# A nanobody against a DUF493 domain-containing protein

The target was a DUF493 domain-containing protein, or possibly one domain of it. The site took in both ends of its chain, a helical surface and the face of a β-sheet. All structures and binding effects described here were computed, and none was measured in an experiment.

Target sequence: MNIIDNTHQHRNAEEFYSSLKEKLEENHQFPEEYLFKFIFPNDNEKLSEIYRIFDGLQYTINTRESANGKYISTSIQVFVMDAQQVIHLYQEVQKIEGVVAL

Starting nanobody (VHH): QVQLVESGGGMVQPGGSLRLSCAASGFTISDSHMSWVRRAPGKGPEWVSVIIKDADITSYADSVEGRFTISRDNAKNTLYLQMNSLKPEDTALYYCARSYQYFAILAIDYWGQGTQVTVSS

Numbering runs sequentially along each chain and follows no antibody scheme. At the start, the binder's CDR3 loop paired its backbone with target Ile4, Asn6 and Ala101, and set hydrophobic side chains against the helices around target Phe16 and Tyr90. CDR2 lay on the sheet at target Ile39 and Tyr71, while the framework gathered around target Ile3. Each design was made from, and compared with, the best so far, called the working design.

## CDR3 at the target's C-terminus, CDR2 on the sheet

Relative to the starting design, A104W with L106Y made the predicted interaction far weaker. Binder Ala104 and Leu106 had both formed backbone hydrogen bonds with target Ala101, the alanine resting on target Gln94 and the leucine on target Val100 and Leu102. The mutant could not be placed reliably on the target. The aromatic rings may have been too bulky for this close backbone pairing, but neither could be blamed individually.

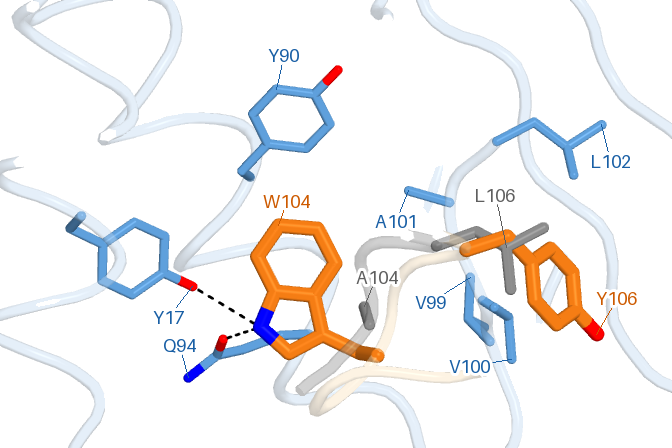
A104W and L106Y near target Gln94 and Val99 to Leu102, with old side chains gray, new ones orange and target residues blue. These views use one predicted model apiece and draw its polar contacts as dashes; the text goes by what most predictions agree on, which may be fewer bonds.

There was reason to expect that T58K left binding about the same. Neither threonine nor lysine at this CDR2 position kept up a contact with the target. Elsewhere, binder Ser59 reached target Ile39 and Ser73, and binder Trp47 reached target Leu102, while binder Gln101 let go of target Val99 and Val100. The mutation was set aside.

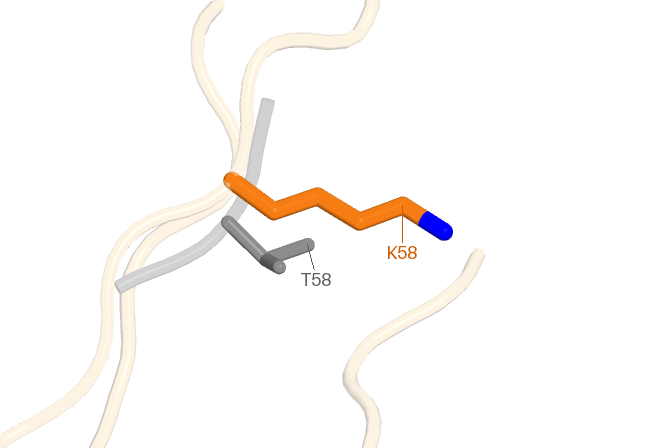
T58K, with no target residue near enough to be drawn.

I52M with I57L was annotated as neutral for predicted affinity. In CDR2, Leu57 touched target Ile39, Ser66 and Tyr71 just as isoleucine had, as might be expected of an isomer. Binder Met52 gave up the contact with target Ile39, which suggested that this contact was dispensable. The starting sequence remained the working design.

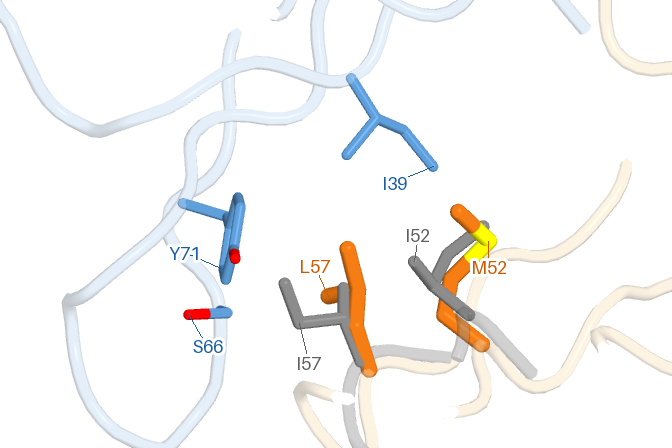
I52M and I57L beside target Ile39, Ser66 and Tyr71.

The computed verdict on Q101L was improved binding. In CDR3, Gln101 had hydrogen-bonded to the backbone of target Val99 and leaned on target Val100. Leucine kept only the valine contact. A nonpolar side chain probably suited that neighbour better, and an exposed hydrogen bond often gains little over one with water. Q101L entered the working design.

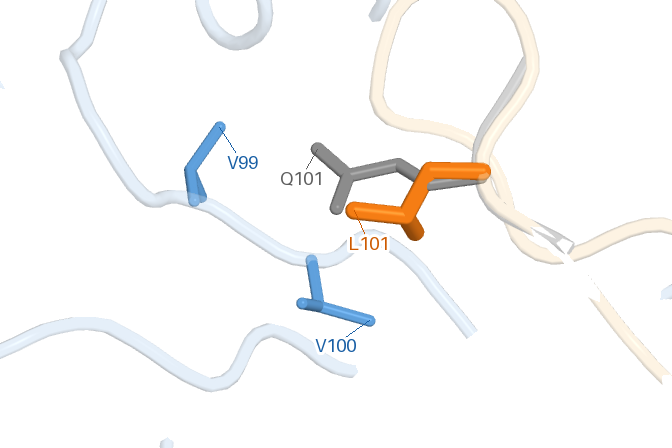
Q101L beside target Val99 and Val100.

## The sheet and the helix around target Phe16

When I57M and Y102V were made together, predicted binding went up. Binder Ile57 had been touching target Ile39 and Tyr71, and the longer, flexible methionine also reached target Ser66 and Ser73. Binder Tyr102 had lain against target Asn6, His10 and Phe16, with a hydrogen bond to the His10 backbone; valine kept only Phe16. Next door, binder Phe103 exchanged target Asn12 for Tyr17. Either mutation could have supplied the gain, and both were carried forward.

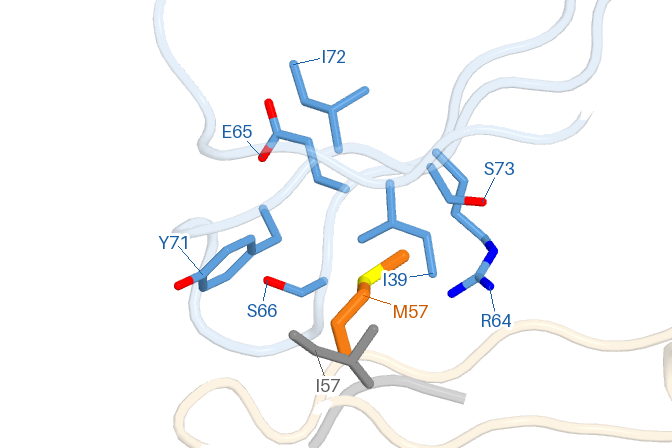
I57M among target Ile39, Ser66, Tyr71 and Ser73.

Relative to the working design, I52L, T58K and F103Y together strengthened the modelled interaction. Binder Tyr103 kept the ring contacts with target Ala13, Phe16 and Tyr17, added Asn12, and hydrogen-bonded to the Ala13 backbone, a plausible use of its new hydroxyl. Binder Leu52 held target Val100 but left Ile39. The backbones of binder Lys58 and Tyr60 bonded to target Tyr71 and Lys37 respectively, and binder Met57 traded target Ser66 and Ser73 for Phe40. T58K alone had been neutral on an earlier background, but the credit here could not be divided. All three joined the working design.

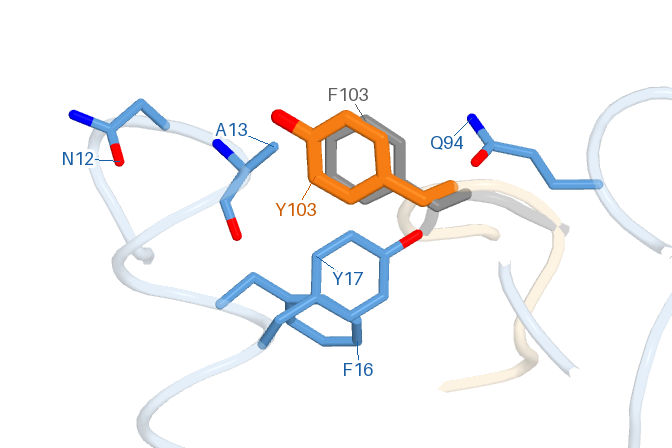
F103Y against target Asn12, Ala13, Phe16 and Tyr17.

## CDR3 between the helices and the chain ends

A104Y was expected to weaken binding. Like the binder's alanine, tyrosine touched target Gln94 and kept the backbone bond to target Ala101, so the large ring found no new partner. Binder Leu52 lost target Val100 and binder Trp111 lost target Asp5, perhaps because accommodating the ring disturbed the wider fit. Ala104 stayed.

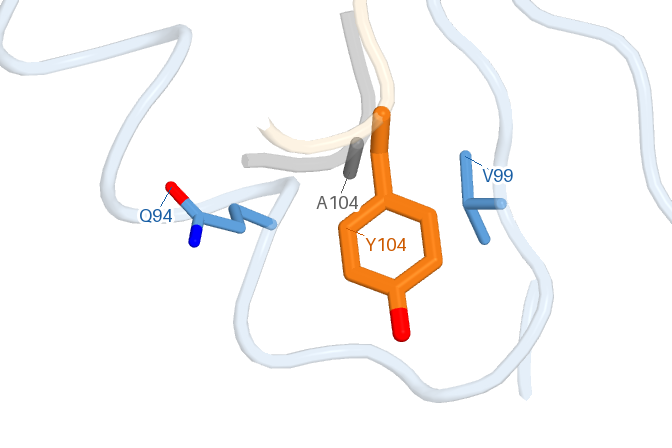
A104Y near target Gln94 and Val99.

The combination of Y100F, A104S and I105V was classed as neutral for predicted affinity. Without its hydroxyl, binder residue 100 lost its hydrogen bonds and packing with target Asn6. Binder Ser104 made the same contacts as alanine, and the shorter Val105 kept target Ile4 and Phe16 but fell short of Tyr90. The contacts did not explain why these losses cost so little. None of the mutations was adopted.

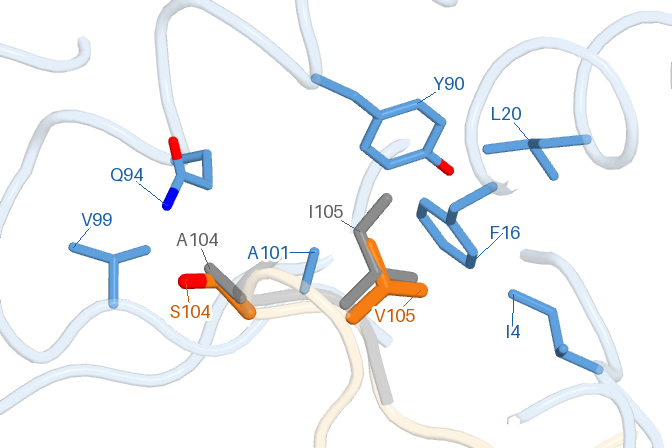
I105V and A104S near target Ile4, Phe16, Tyr90, Gln94 and Ala101.

For L101I, the computed verdict was essentially unchanged binding. Either isomer rested on target Val100, although with isoleucine, binder Leu52 slipped off that same valine. The branching of this aliphatic side chain seemed to matter little, and the working design kept Leu101.

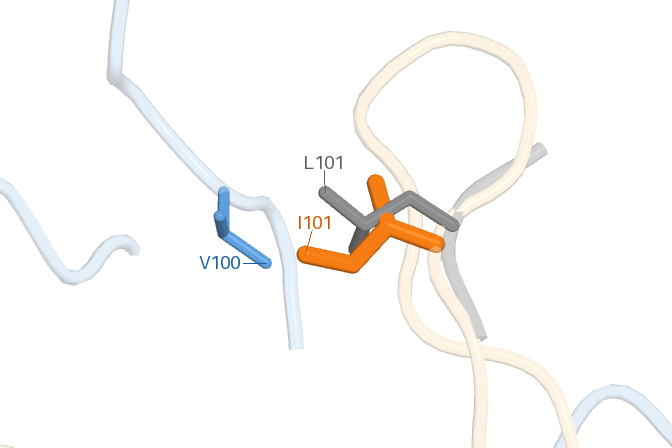
L101I beside target Val100.

With L101W, predicted binding went down. Tryptophan covered target Val100 and extended to Leu102, but CDR2 lost ground: binder Leu52, Met57 and Lys58 parted from target Val100, Phe40 and Tyr71 respectively. Since leucine and isoleucine had both served, the position appeared to favor a hydrophobic group of moderate size, with the indole probably crowding the neighbouring loop. The mutation was dropped.

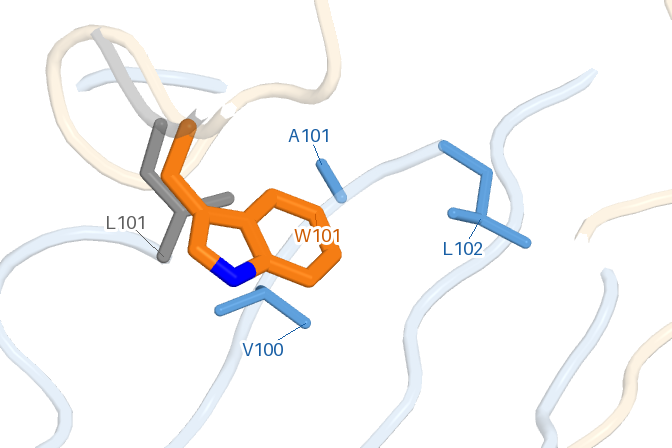
L101W beside target Val100, Ala101 and Leu102.

Compared with the working design, K58I, Y103E and I105W made the predicted interaction far weaker. Binder Glu103 retained only target Ala13, giving up tyrosine's hydrogen bond and its packing with target Asn12, Phe16 and Tyr17. A carboxylate was probably a poor match for that aromatic patch. Binder Trp105 kept isoleucine's partners and added target Asn2, Leu20 and Ala101, which may have reflected crowding. Binder Ile58 lacked the backbone bond to target Tyr71. No single cause was isolated, and the design was discarded.

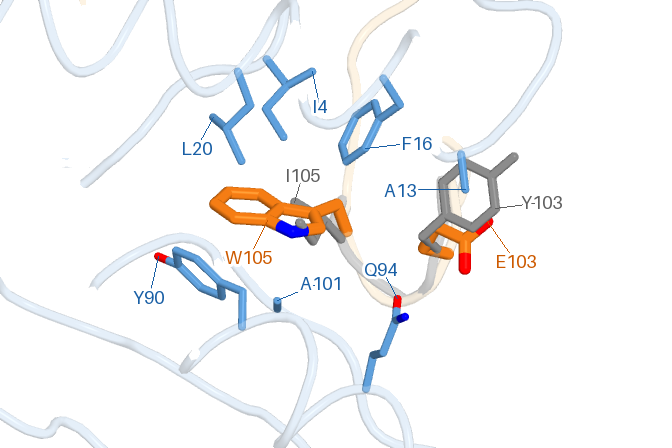
I105W and Y103E among target Ile4, Ala13, Phe16, Leu20 and Tyr90.

There was reason to expect much weaker binding from I105M, L106N and I108L together. Binder Met105 held target Ile4 but left Phe16 and Tyr90. The polar Asn106 of the binder lost both the backbone bond to target Ala101 and the packing with Leu102. Binder Leu108 only grazed target Asn6, where isoleucine had paired with the backbones of Ile4 and Asn6. The whole binder shifted, suggesting that this hydrophobic stretch of CDR3 had been setting its position. Isoleucine's preference for an extended backbone may have contributed. The working design was retained.

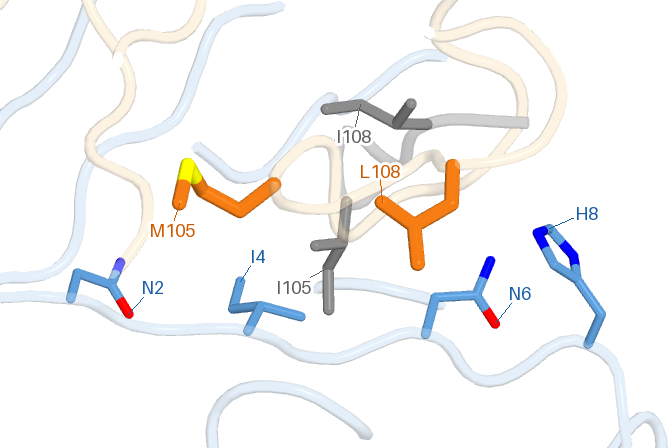
I105M and I108L near target Asn2, Ile4, Asn6 and His8, with the old binder superimposed on the new pose.

## Around target Tyr71 and Gln94

L52V, D56S and K58R were jointly annotated as reducing predicted affinity. The shorter binder Val52 no longer reached target Val100. Binder Ser56 packed against and hydrogen-bonded to target Tyr71, which aspartate had only brushed, but Arg58 lost the binder's backbone bond to that tyrosine. Binder Met57 also left target Phe40. The new polar contact apparently did not make up for these losses, and the set was not kept.

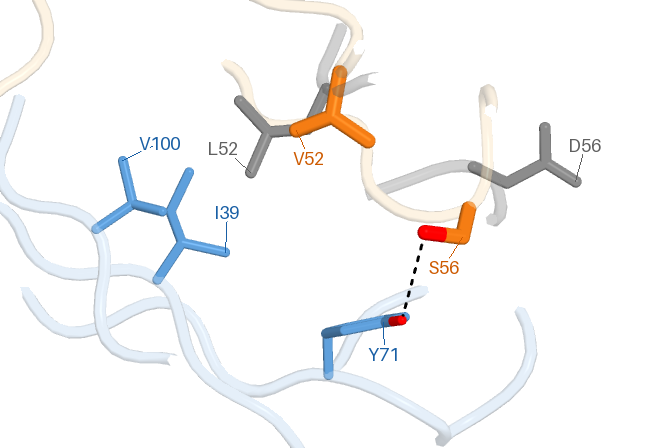
D56S and L52V near target Ile39, Tyr71 and Val100.

The modelled verdict on V102I with A104F was reduced binding. Binder Ile102 touched target Phe16 as valine had. Binder Phe104 kept alanine's contacts and spread onto target Phe38, Tyr90, Val93 and Val99 to Ala101, while binder Lys58 lost its bond to target Tyr71. The ring was the likelier cause, though not isolated, since every design with an aromatic residue at binder position 104 had fared worse and the one with serine had held level. Neither mutation was carried forward.

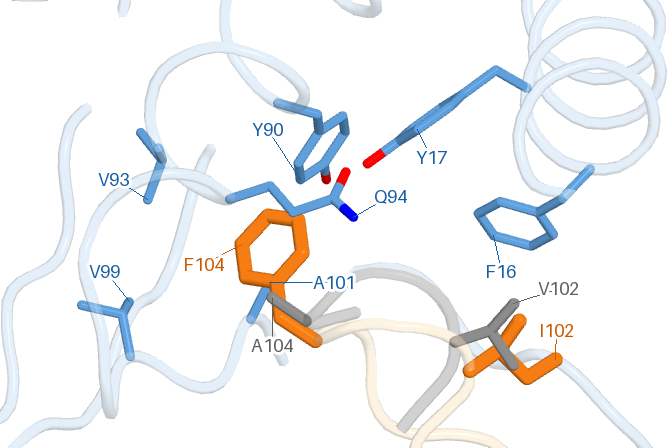
A104F and V102I among target Phe16, Tyr90, Val93, Gln94 and Val99.

## CDR2 over target Lys37 and Ile39

When K58R and S59I were introduced, predicted binding fell. Binder Ser59 had only skimmed the target, whereas isoleucine pressed against target Lys37, Ile39 and Leu102. On either side, however, binder residues 58 and 60 lost their backbone bonds to target Tyr71 and Lys37, and binder Met57 left target Phe40. The added bulk may have held the backbone away from the sheet, although arginine could also have contributed. The working design stood.

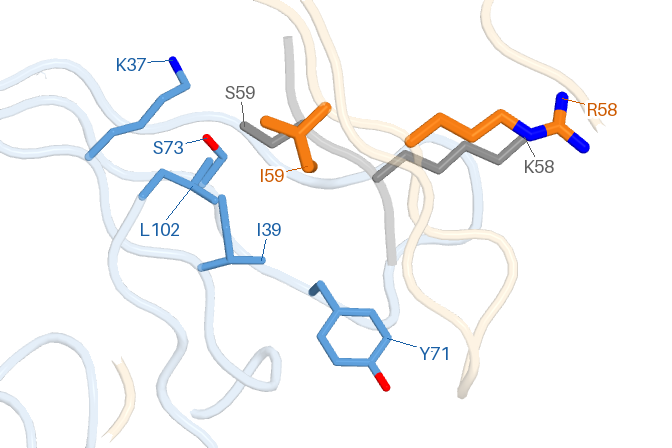
S59I and K58R near target Lys37, Ile39, Tyr71, Ser73 and Leu102.

Relative to the working design, S59M alone weakened the computed interaction. Methionine turned serine's glancing contacts with target Lys37, Ile39, Ser73 and Leu102 into steady packing, yet the bond from binder Tyr60 to target Lys37 disappeared again. This supported the inference that a small side chain here let the neighbouring backbone approach the sheet. Binder Ser59 stayed.

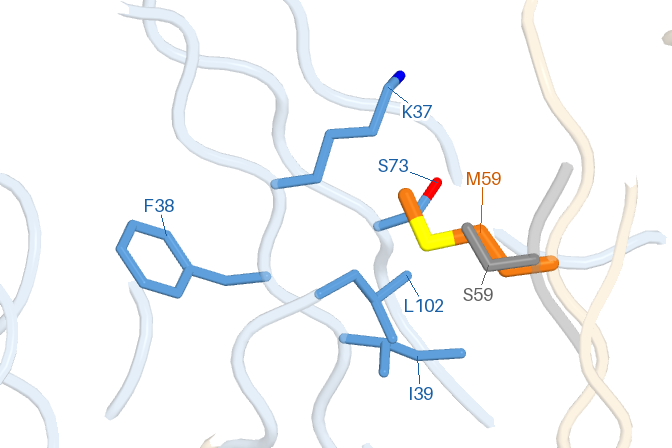
S59M against target Lys37, Ile39, Ser73 and Leu102.

M57R was expected to make binding weaker. Binder Met57 had lain across target Ile39, Phe40 and Tyr71. Arginine kept only Tyr71, and the adjacent binder Lys58 lost its backbone bond to that residue. A charged tip probably suited this nonpolar patch less well than isoleucine, leucine or methionine had. The mutation was rejected.

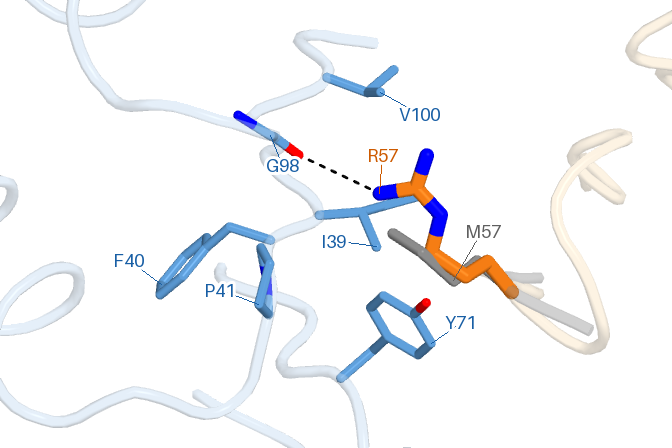
M57R near target Ile39, Phe40, Pro41 and Tyr71.

## The whole interface

The best design carried I52L, I57M, T58K, Q101L, Y102V and F103Y. It was predicted to bind far better than the starting nanobody, and its interface was modelled with confidence.

Final sequence: QVQLVESGGGMVQPGGSLRLSCAASGFTISDSHMSWVRRAPGKGPEWVSVILKDADMKSYADSVEGRFTISRDNAKNTLYLQMNSLKPEDTALYYCARSYLVYAILAIDYWGQGTQVTVSS

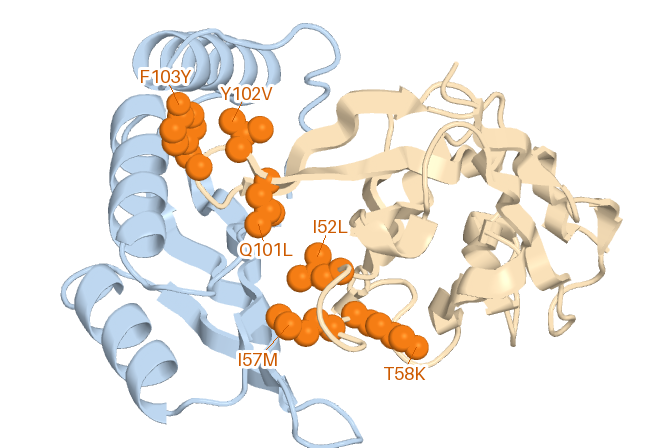
The final complex, with the target pale blue, the binder pale orange and side chains that differ from the start as orange spheres.

The predictions favored a binder whose CDR3 paired its backbone with both ends of the target: Ala104 and Leu106 with target Ala101, and Ile108 with target Ile4 and Asn6. Around that pairing, they favored a medium aliphatic residue at binder position 101 against target Val100, a small one at 104, and a branched aliphatic one at 105 against target Ile4 and Phe16. Binder Val102 and the aromatic Tyr103 covered the helix at target Phe16, although each arrived alongside other mutations. The framework's Val37, Pro45, Trp47 and Trp111 enclosed target Ile3 and were never varied.

On the sheet, the predictions favored a flexible hydrophobic residue at binder position 57 and a small one at 59, with the backbones of 58 and 60 free to reach target Tyr71 and Lys37. They disfavored tryptophan at binder position 101, aromatic rings at 104, bulk at 59 and arginine at 57, as well as the combinations that put glutamate at 103 or asparagine at 106. Larger side chains that touched more of the target often lowered predicted binding when backbone hydrogen bonds were lost elsewhere.